The target is a CCHC-type zinc finger protein from Benincaseae.

Target sequence: MTTAKEVWDTLQKKYDTEEARLKKYAISQYLRYQMTDDKFVEAQSHEIQKIAHEIISEGMPLDDQFQVAVIIDKLPPLWKDFKNTLRHKTKEFLLESLITRLMIEEEVRKQDKKEEVNAIPKKKPTVVLKSDLKPKGNKMK

Starting binder: MSPEEVRREIRRMMRFVKVELQIWRFLLLTGGDNAEEYRRKIEELERIMRFLERLEAMDDEELMAAVN

Here is the predicted structure of the unmutated complex.
Amino acid sequence: MTTAKEVWDTLQKKYDTEEARLKKYAISQYLRYQMTDDKFVEAQSHEIQKIAHEIISEGMPLDDQFQVAVIIDKLPPLWKDFKNTLRHKTKEFLLESLITRLMIEEEVRKQDKKEEVNAIPKKKPTVVLKSDLKPKGNKMK
Amino acid sequence: MSPEEVRREIRRMMRFVKVELQIWRFLLLTGGDNAEEYRRKIEELERIMRFLERLEAMDDEELMAAVN
Repeated sequence: MTTAKEVWDTLQKKYDTEEARLKKYAISQYLRYQMTDDKFVEAQSHEIQKIAHEIISEGMPLDDQFQVAVIIDKLPPLWKDFKNTLRHKTKEFLLESLITRLMIEEEVRKQDKKEEVNAIPKKKPTVVLKSDLKPKGNKMK
Repeated sequence: MSPEEVRREIRRMMRFVKVELQIWRFLLLTGGDNAEEYRRKIEELERIMRFLERLEAMDDEELMAAVN
């Protein structure tokens, strides 16, 4: 059985007040970041990395595998299928190779959207898009 | 250290334990294969929180005897 003094001494070392306080605020900012579909993923990845660099500069080293996992977890909702693919391969990436892979995927998605827009649309009635469109909730399974 | 300084340290540590608990609980909610490890980490942090709460509830004499 460990004495209260031994536990206290262990906790004091673990939670040096200055470092523990900085970890709280910086890590919270980092984990709250969520990418959205209305911005480029490359730019949002750089924003996440900037927050990570601020954490590291405060004396809290974040290894590459953790940073990779966070970026993958924060991919925007329309990237859900791609995100699920990457979760099984996080150990195969360095941070730079992950960013390169995201840039490639983003370019593929831009080309697919361009081809879809250029398709000849079928003749349609006038205004049809407002009826019974299912709103996309943020439901996760 | 004075009792006031010890109590400030207790409260600071409790804030960080709470942040850590939120992180690990978030990881448990989102993470598949590591759920048992996340649960163990959460249990450790909960034990730390209960210890800090017991110290916080002590009067000054009891507190200083416990940490010295």

All structures here are computed, and every effect on binding comes from a calculated assessment of the interface rather than from an experiment.

## Mutant 1

What does E9V/R12H/I23V do in the binder's first helix? The mutant ranks about level with the starting design, which remains the template, the best design so far. Val9 rests on target Trp8 as Glu9 did, while His12 gives up arginine's packing on target Thr17. Val23 trades target Ile27 and Leu31 for Tyr25, Ala26 and Gln29.

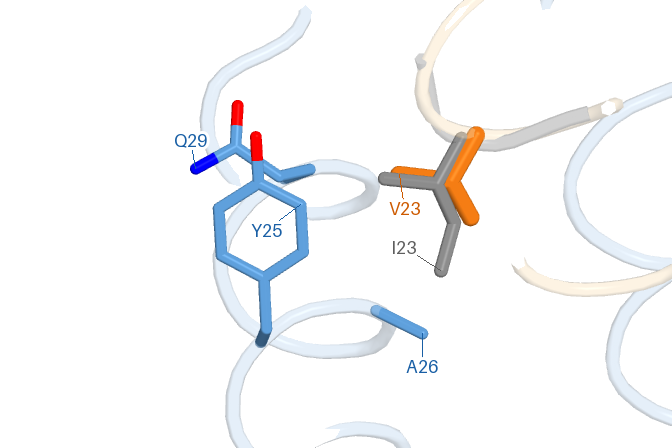
I23V near target Tyr25, Ala26 and Gln29, with the old side chain gray, the new one orange and target residues blue. In every panel, a dashed line is a polar contact in that particular model; some don't hold up in repeat predictions, and the text doesn't count them.

## Mutant 2

How does E9D/E20N/F26I compare? By the model, it is about as likely to bind, so the template stays. Asp9 keeps target Trp8 and adds a hydrogen bond to Gln12, but Asn20 loses glutamate's bond to target Tyr15. Position 26 remains marginal. The binder shifts, and its gains and losses may cancel.

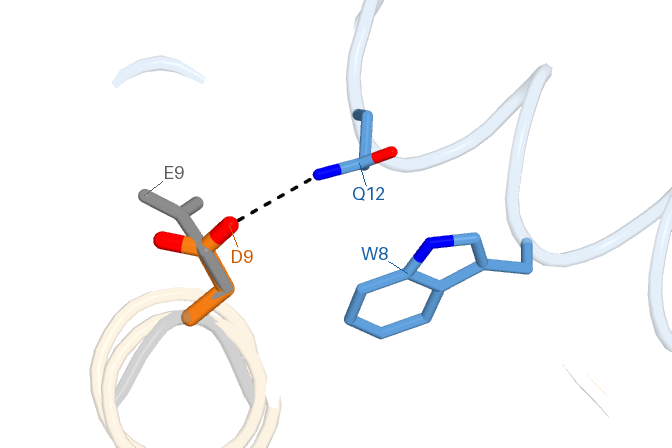
E9D beside target Trp8 and Gln12.

## Mutant 3

What happens with F16Y/I23F/W24Y? This mutant ranks far higher and becomes the template. Where Ile23 met only target Ile27 and Leu31, Phe23 also reaches Tyr30, Ile55, Met60, Leu62 and Phe66, a hydrophobic patch that plausibly suits a broad ring. Tyr24 finds target Met60, and Tyr16 keeps most of phenylalanine's packing. The binder's Glu20 switches from target Tyr15 to a salt bridge with Lys23. No single mutation can claim the gain.

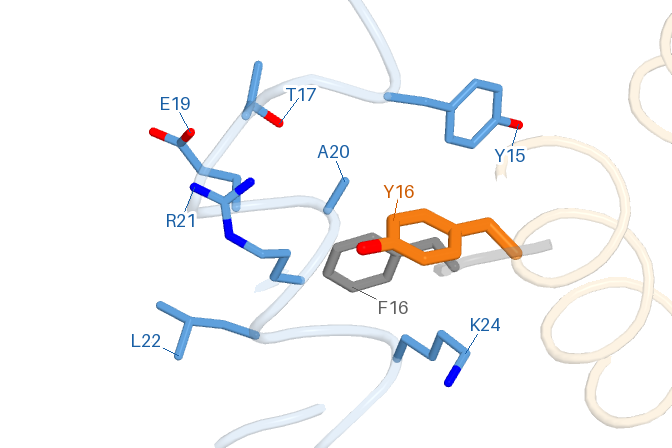
F16Y among target Tyr15, Ala20, Arg21 and Lys24.

## Mutant 4

And if those positions change again, to Y16L/F23V/Y24F? The model finds binding far less likely. The binder moves, Val23 exchanges the whole hydrophobic patch for target Tyr25, and Phe24 loses Met60. Leu16 keeps target Tyr15 but leaves Ala20, Arg21 and Lys24. Together, the smaller side chains seem unable to hold the template's orientation.

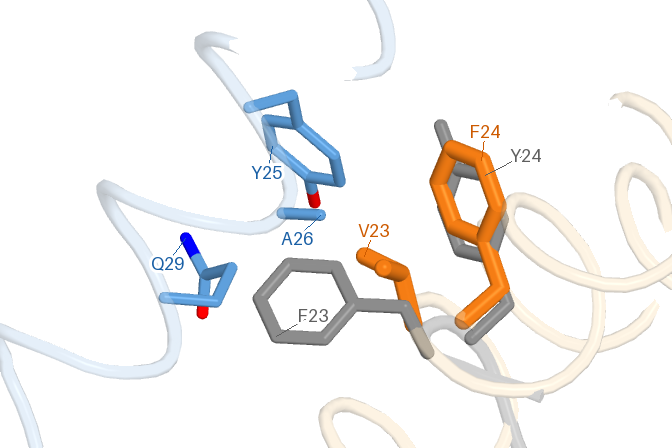
F23V/Y24F with target Tyr25, Ala26 and Gln29.

## Mutant 5

Where does V17N/E20Q/L45E land? It ranks far lower. Asn17 and Glu45 both gain hydrogen bonds to target Tyr15, and Glu45 pairs with Lys14, though near the like-charged Glu18. Neutral Gln20, however, loses the salt bridge to target Lys23, and the displaced binder sheds some Phe23 packing. The new polar bonds apparently cannot compensate.

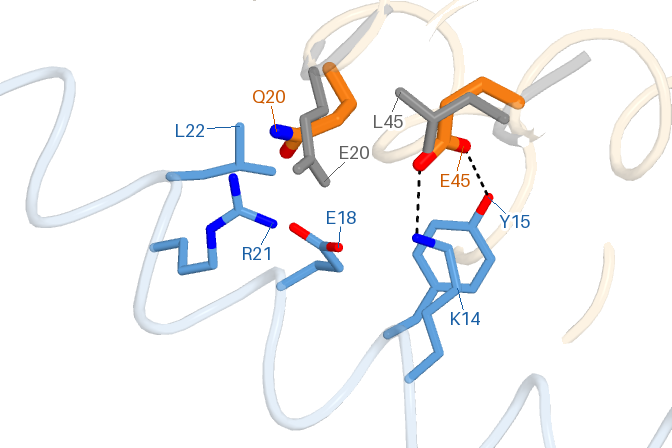
E20Q/L45E near target Lys14, Tyr15, Glu18, Arg21 and Leu22.

## Mutant 6

What about N34Y/I48E, in the binder's loop and second helix? By the model, the mutant is more likely to bind, and it takes over as the template. Tyr34 gives up asparagine's hydrogen bond to target Asp63 but lies along Pro61, Leu62 and Asp63. Glu48 retains isoleucine's packing on target Leu11, adding a salt bridge to Lys14 and a hydrogen bond to Tyr15. Glutamate's carbon stem and charged tip may suit this mixed surface, though either mutation could be responsible.

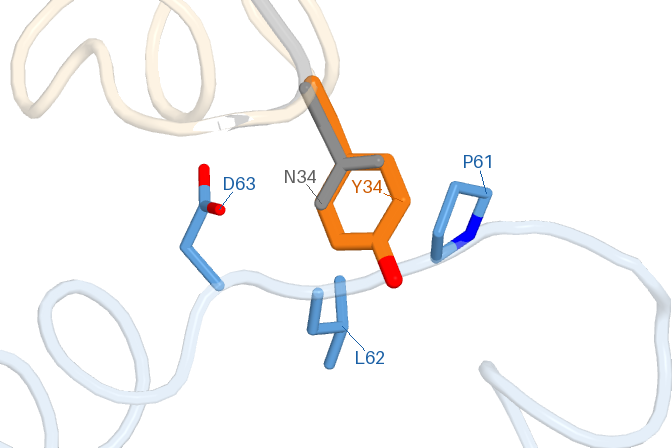
N34Y against target Pro61, Leu62 and Asp63.

## Mutant 7

How does the new template respond to E9R/F26Y? Its ranking drops steeply. Arg9 hydrogen-bonds to target Gln12 but abandons Trp8. Tyr26 leaves target Leu31 and Phe66, perhaps because a hydroxyl sits poorly among nonpolar groups, and the binder changes position.

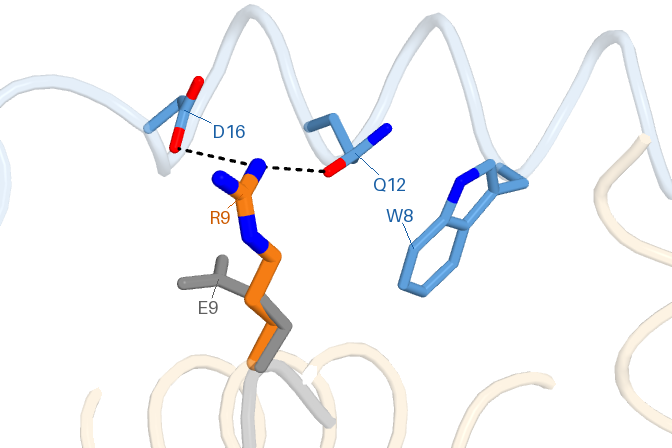
E9R near target Trp8, Gln12 and Asp16.

## Mutant 8

What comes of E9R/T30V/R39L? Binding is far less likely, by the model. Arg9 again swaps target Trp8 for Gln12, and Val30 moves from target Phe66 to Asp73 as the binder shifts. Position 39 has no lasting contact before or after.

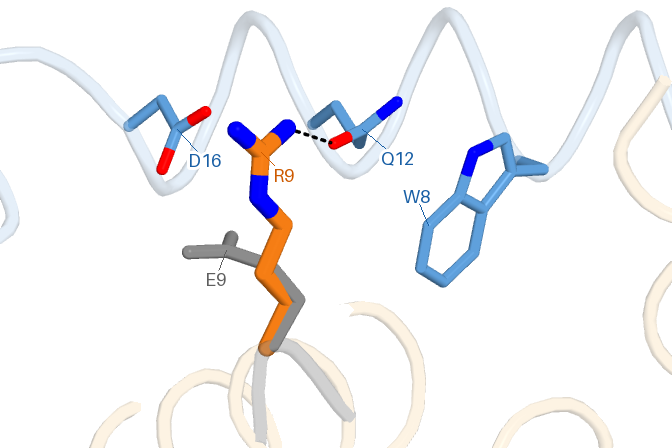
E9R with target Trp8, Gln12 and Asp16.

## Mutant 9

Is E9R/T30V alone any different? It too ranks far below the template, so R39L is not needed for the drop. Arg9 now adds a salt bridge to target Asp16, yet still misses Trp8. Val30 has no stable partner, and the binder's Glu20 lets go of target Lys23.

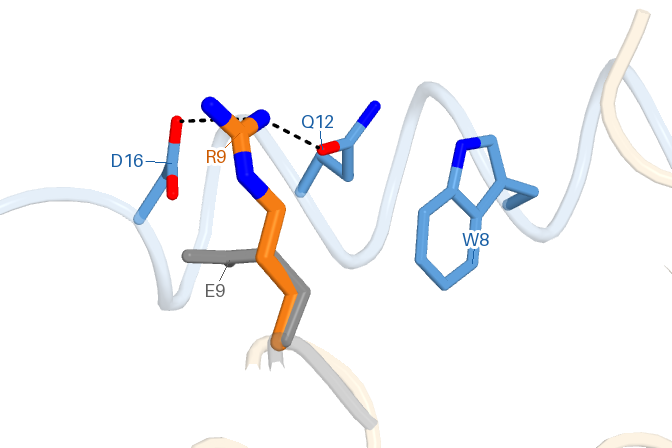
E9R alongside target Trp8, Gln12 and Asp16.

## Mutant 10

What if the pairing is E9R/N68S? Once more, the mutant ranks much lower. The terminal residue only grazes target Lys5 either way, while Arg9 leaves Trp8 and the binder's Tyr16 loses much of its packing. Suspicion falls on the recurring arginine, although it is never tested alone. Valine and aspartate, tolerated in the starting design, both kept the Trp8 contact.

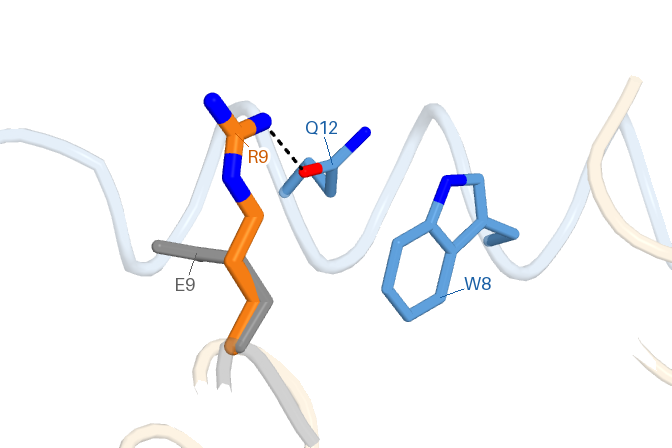
E9R beside target Trp8 and Gln12.

## Mutant 11

What follows from Y24R/F51G/A66I, one mutation in each helix? The ranking hardly moves, and the template is kept. Gly51 surrenders the ring's packing on target Ala4, Val7, Trp8 and Leu11. Arg24 still touches target Met60, despite nearing the positive Lys23. Ile66 replaces a backbone hydrogen bond with packing on target Ala4 and Lys5, and the binder's Arg54 also reaches Ala4, which may offset the missing ring.

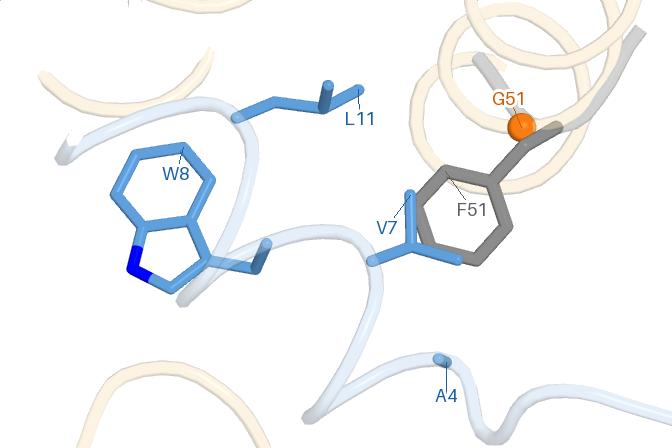
F51G opposite target Ala4, Val7, Trp8 and Leu11.

## Mutant 12

Do the loop mutations G31N/D33S/N68S matter? Together they leave binding about as likely, by the model, and are not adopted. Ser33 preserves a backbone hydrogen bond to target Asp63 and adds a side-chain bond, while positions 31 and 68 stay peripheral. Since Ser68 is tolerated here, Arg9 looks the likelier cause of the previous E9R/N68S drop.

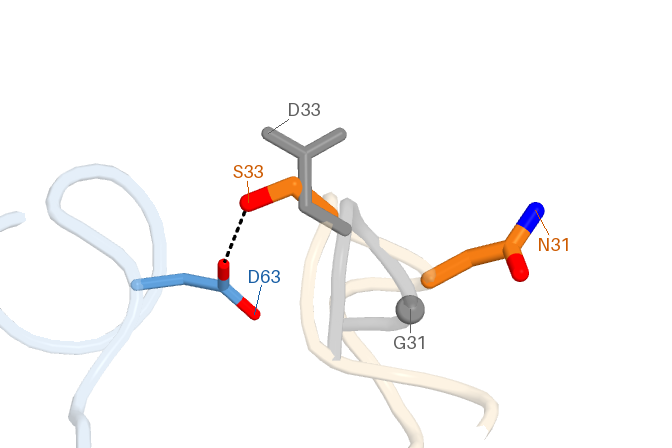
D33S/G31N near target Asp63.

## Mutant 13

How does M13I/T30K/E48T fare? It falls far down the ranking. Thr48 keeps target Leu11 but loses glutamate's links to Lys14 and Tyr15. Lys30 leaves target Phe66, and Ile13 no longer reaches Gln12. With contacts lost in several places and the binder repositioned, the cause cannot be narrowed down.

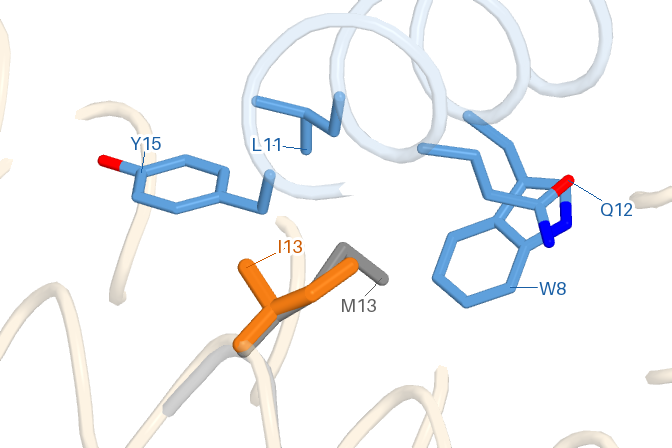
M13I among target Trp8, Leu11, Gln12 and Tyr15.

## Mutant 14

What is the effect of F23T/E37R/A66L? The mutant ranks roughly even with the template, which stands. Of the hydrophobic patch, Thr23 retains only target Ile27 and Met60. Arg37 touches target Pro61 as glutamate did, and Leu66 trades the backbone bond to Lys5 for packing on Ala4. The contacts do not explain this tolerance, but the ring at 23 is evidently dispensable in this combination.

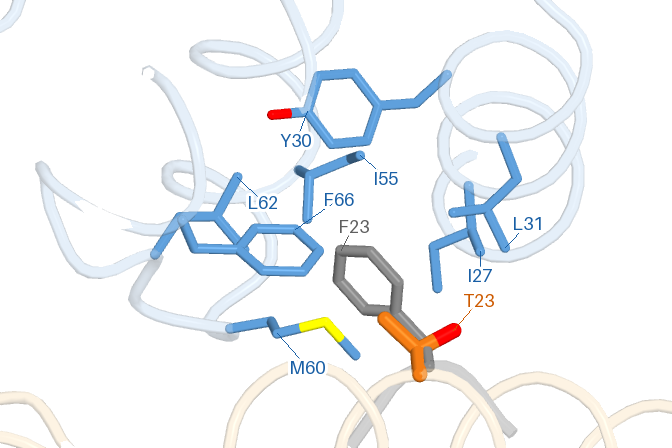
F23T facing target Ile27, Met60 and the surrounding patch.

## Mutant 15

And M13I/F23V? The model makes this one much less likely to bind. Ile13 keeps methionine's partners, but Val23, unlike the similarly sized threonine, loses the patch entirely. Keeping some hold there may matter more than size. Ile13 could also contribute, since both mutants carrying it rank far lower and lose the binder's Val6 contact with target Trp8.

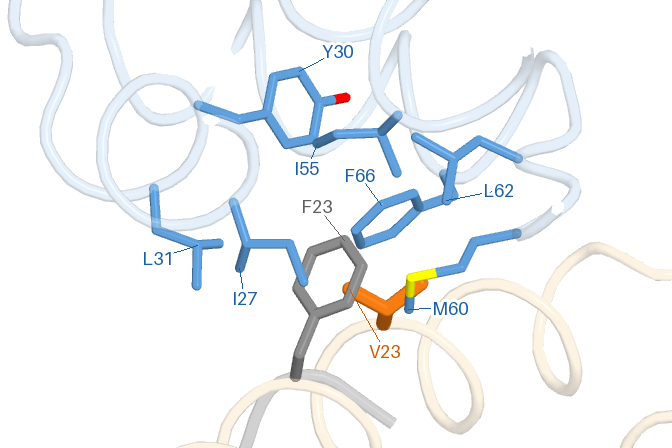
F23V opposite target Ile27, Tyr30, Leu31, Ile55, Met60, Leu62 and Phe66.

## Mutant 16

What does F51Y/L52I bring to the second helix? The ranking is essentially unchanged, as is the template. Tyr51 preserves the ring's packing and adds hydrogen bonds to the backbone of target Ala4 and Trp8. Ile52 meets target Leu11 as leucine did. The new bonds may only repay the cost of removing water from the hydroxyl.

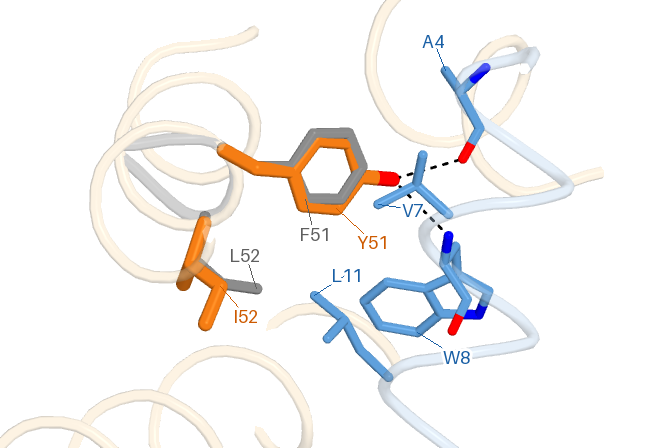
F51Y/L52I against target Ala4, Val7, Trp8 and Leu11.

## Mutant 17

Where does I10F/E20S/E44D leave the design? It ranks far lower. Phe10 still packs on target Trp8, but Ser20 loses the salt bridge to Lys23, and Asp44, perhaps too short, loses the one to Lys14. The binder slides, and new bridges from its Arg12 to target Asp16 and Glu19 do not appear to make up the difference.

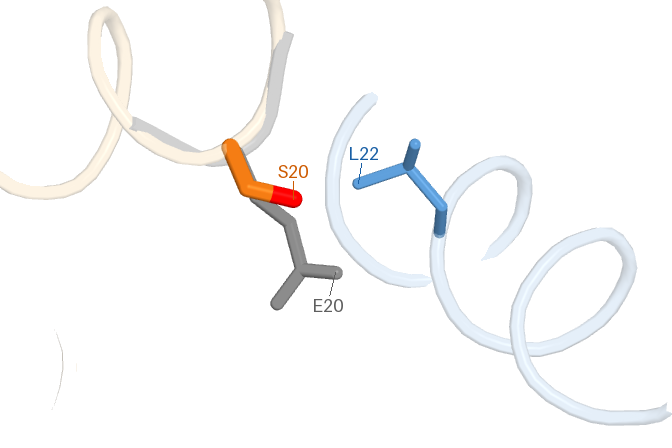
E20S near target Leu22.

## Mutant 18

What does T30S/Y34L/K41Y do? By the model, it is far less likely to bind. Tyr41 removes a positive charge near target Lys14 but finds no partner. Ser30 loses target Phe66, and Leu34 leaves Pro61, Leu62 and Asp63. Releasing this end of the interface probably outweighs any relief from repulsion.

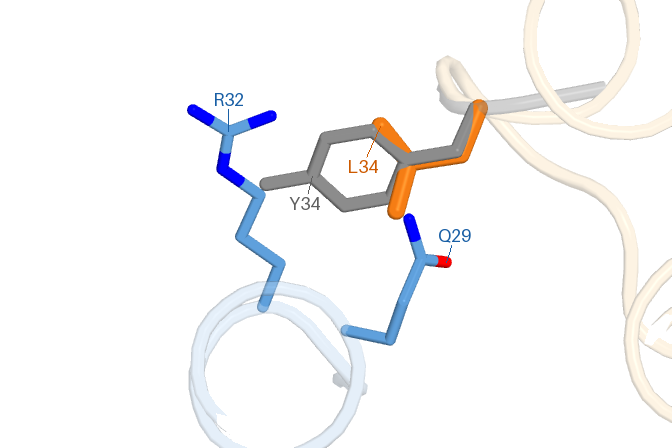
Y34L with target Gln29 and Arg32.

## What this target wants

The best design is mutant 6, which carries F16Y/I23F/W24Y/N34Y/I48E and ranks far above the start, with a confidently predicted interface.

Final binder: MSPEEVRREIRRMMRYVKVELQFYRFLLLTGGDYAEEYRRKIEELEREMRFLERLEAMDDEELMAAVN

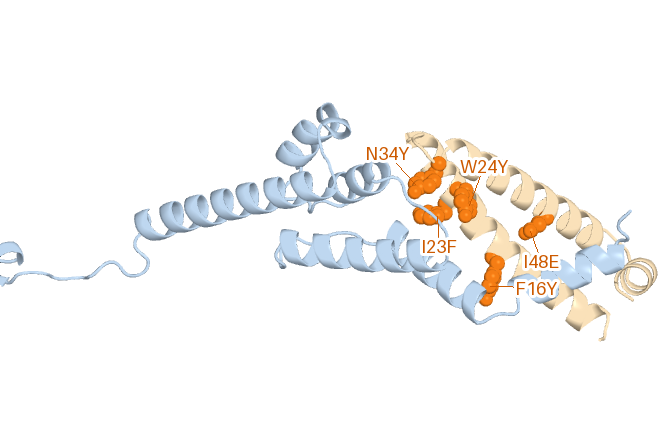
The final complex, with the target pale blue, the binder pale orange and the mutated side chains as orange spheres.

The predictions favor a binder that holds several target surfaces at once. Around target Trp8, Leu11 and Tyr15, they favor nonpolar packing from binder positions 6, 10 and 13, a residue at 9 that stays on Trp8, and an aromatic ring at 16 extending toward Lys24. The target's hydrophobic patch is well covered by the binder's Phe23, supported by Phe26, Leu27 and Thr30, with Tyr34 on the adjoining loop. Glutamates suit binder position 20, facing target Lys23, and positions 44 and 48, facing Lys14.

Binder positions 24, 51, 66 and 68 look more forgiving, and threonine can serve at 23. The predictions discourage Arg9, Ile13, replacing Thr30, and, once Phe23 and its neighbors are in place, a switch to Val23 or the loss of those glutamates. All these preferences are inferred from combined mutations. Extra hydrogen bonds or salt bridges repeatedly fail to raise the ranking when existing packing is lost.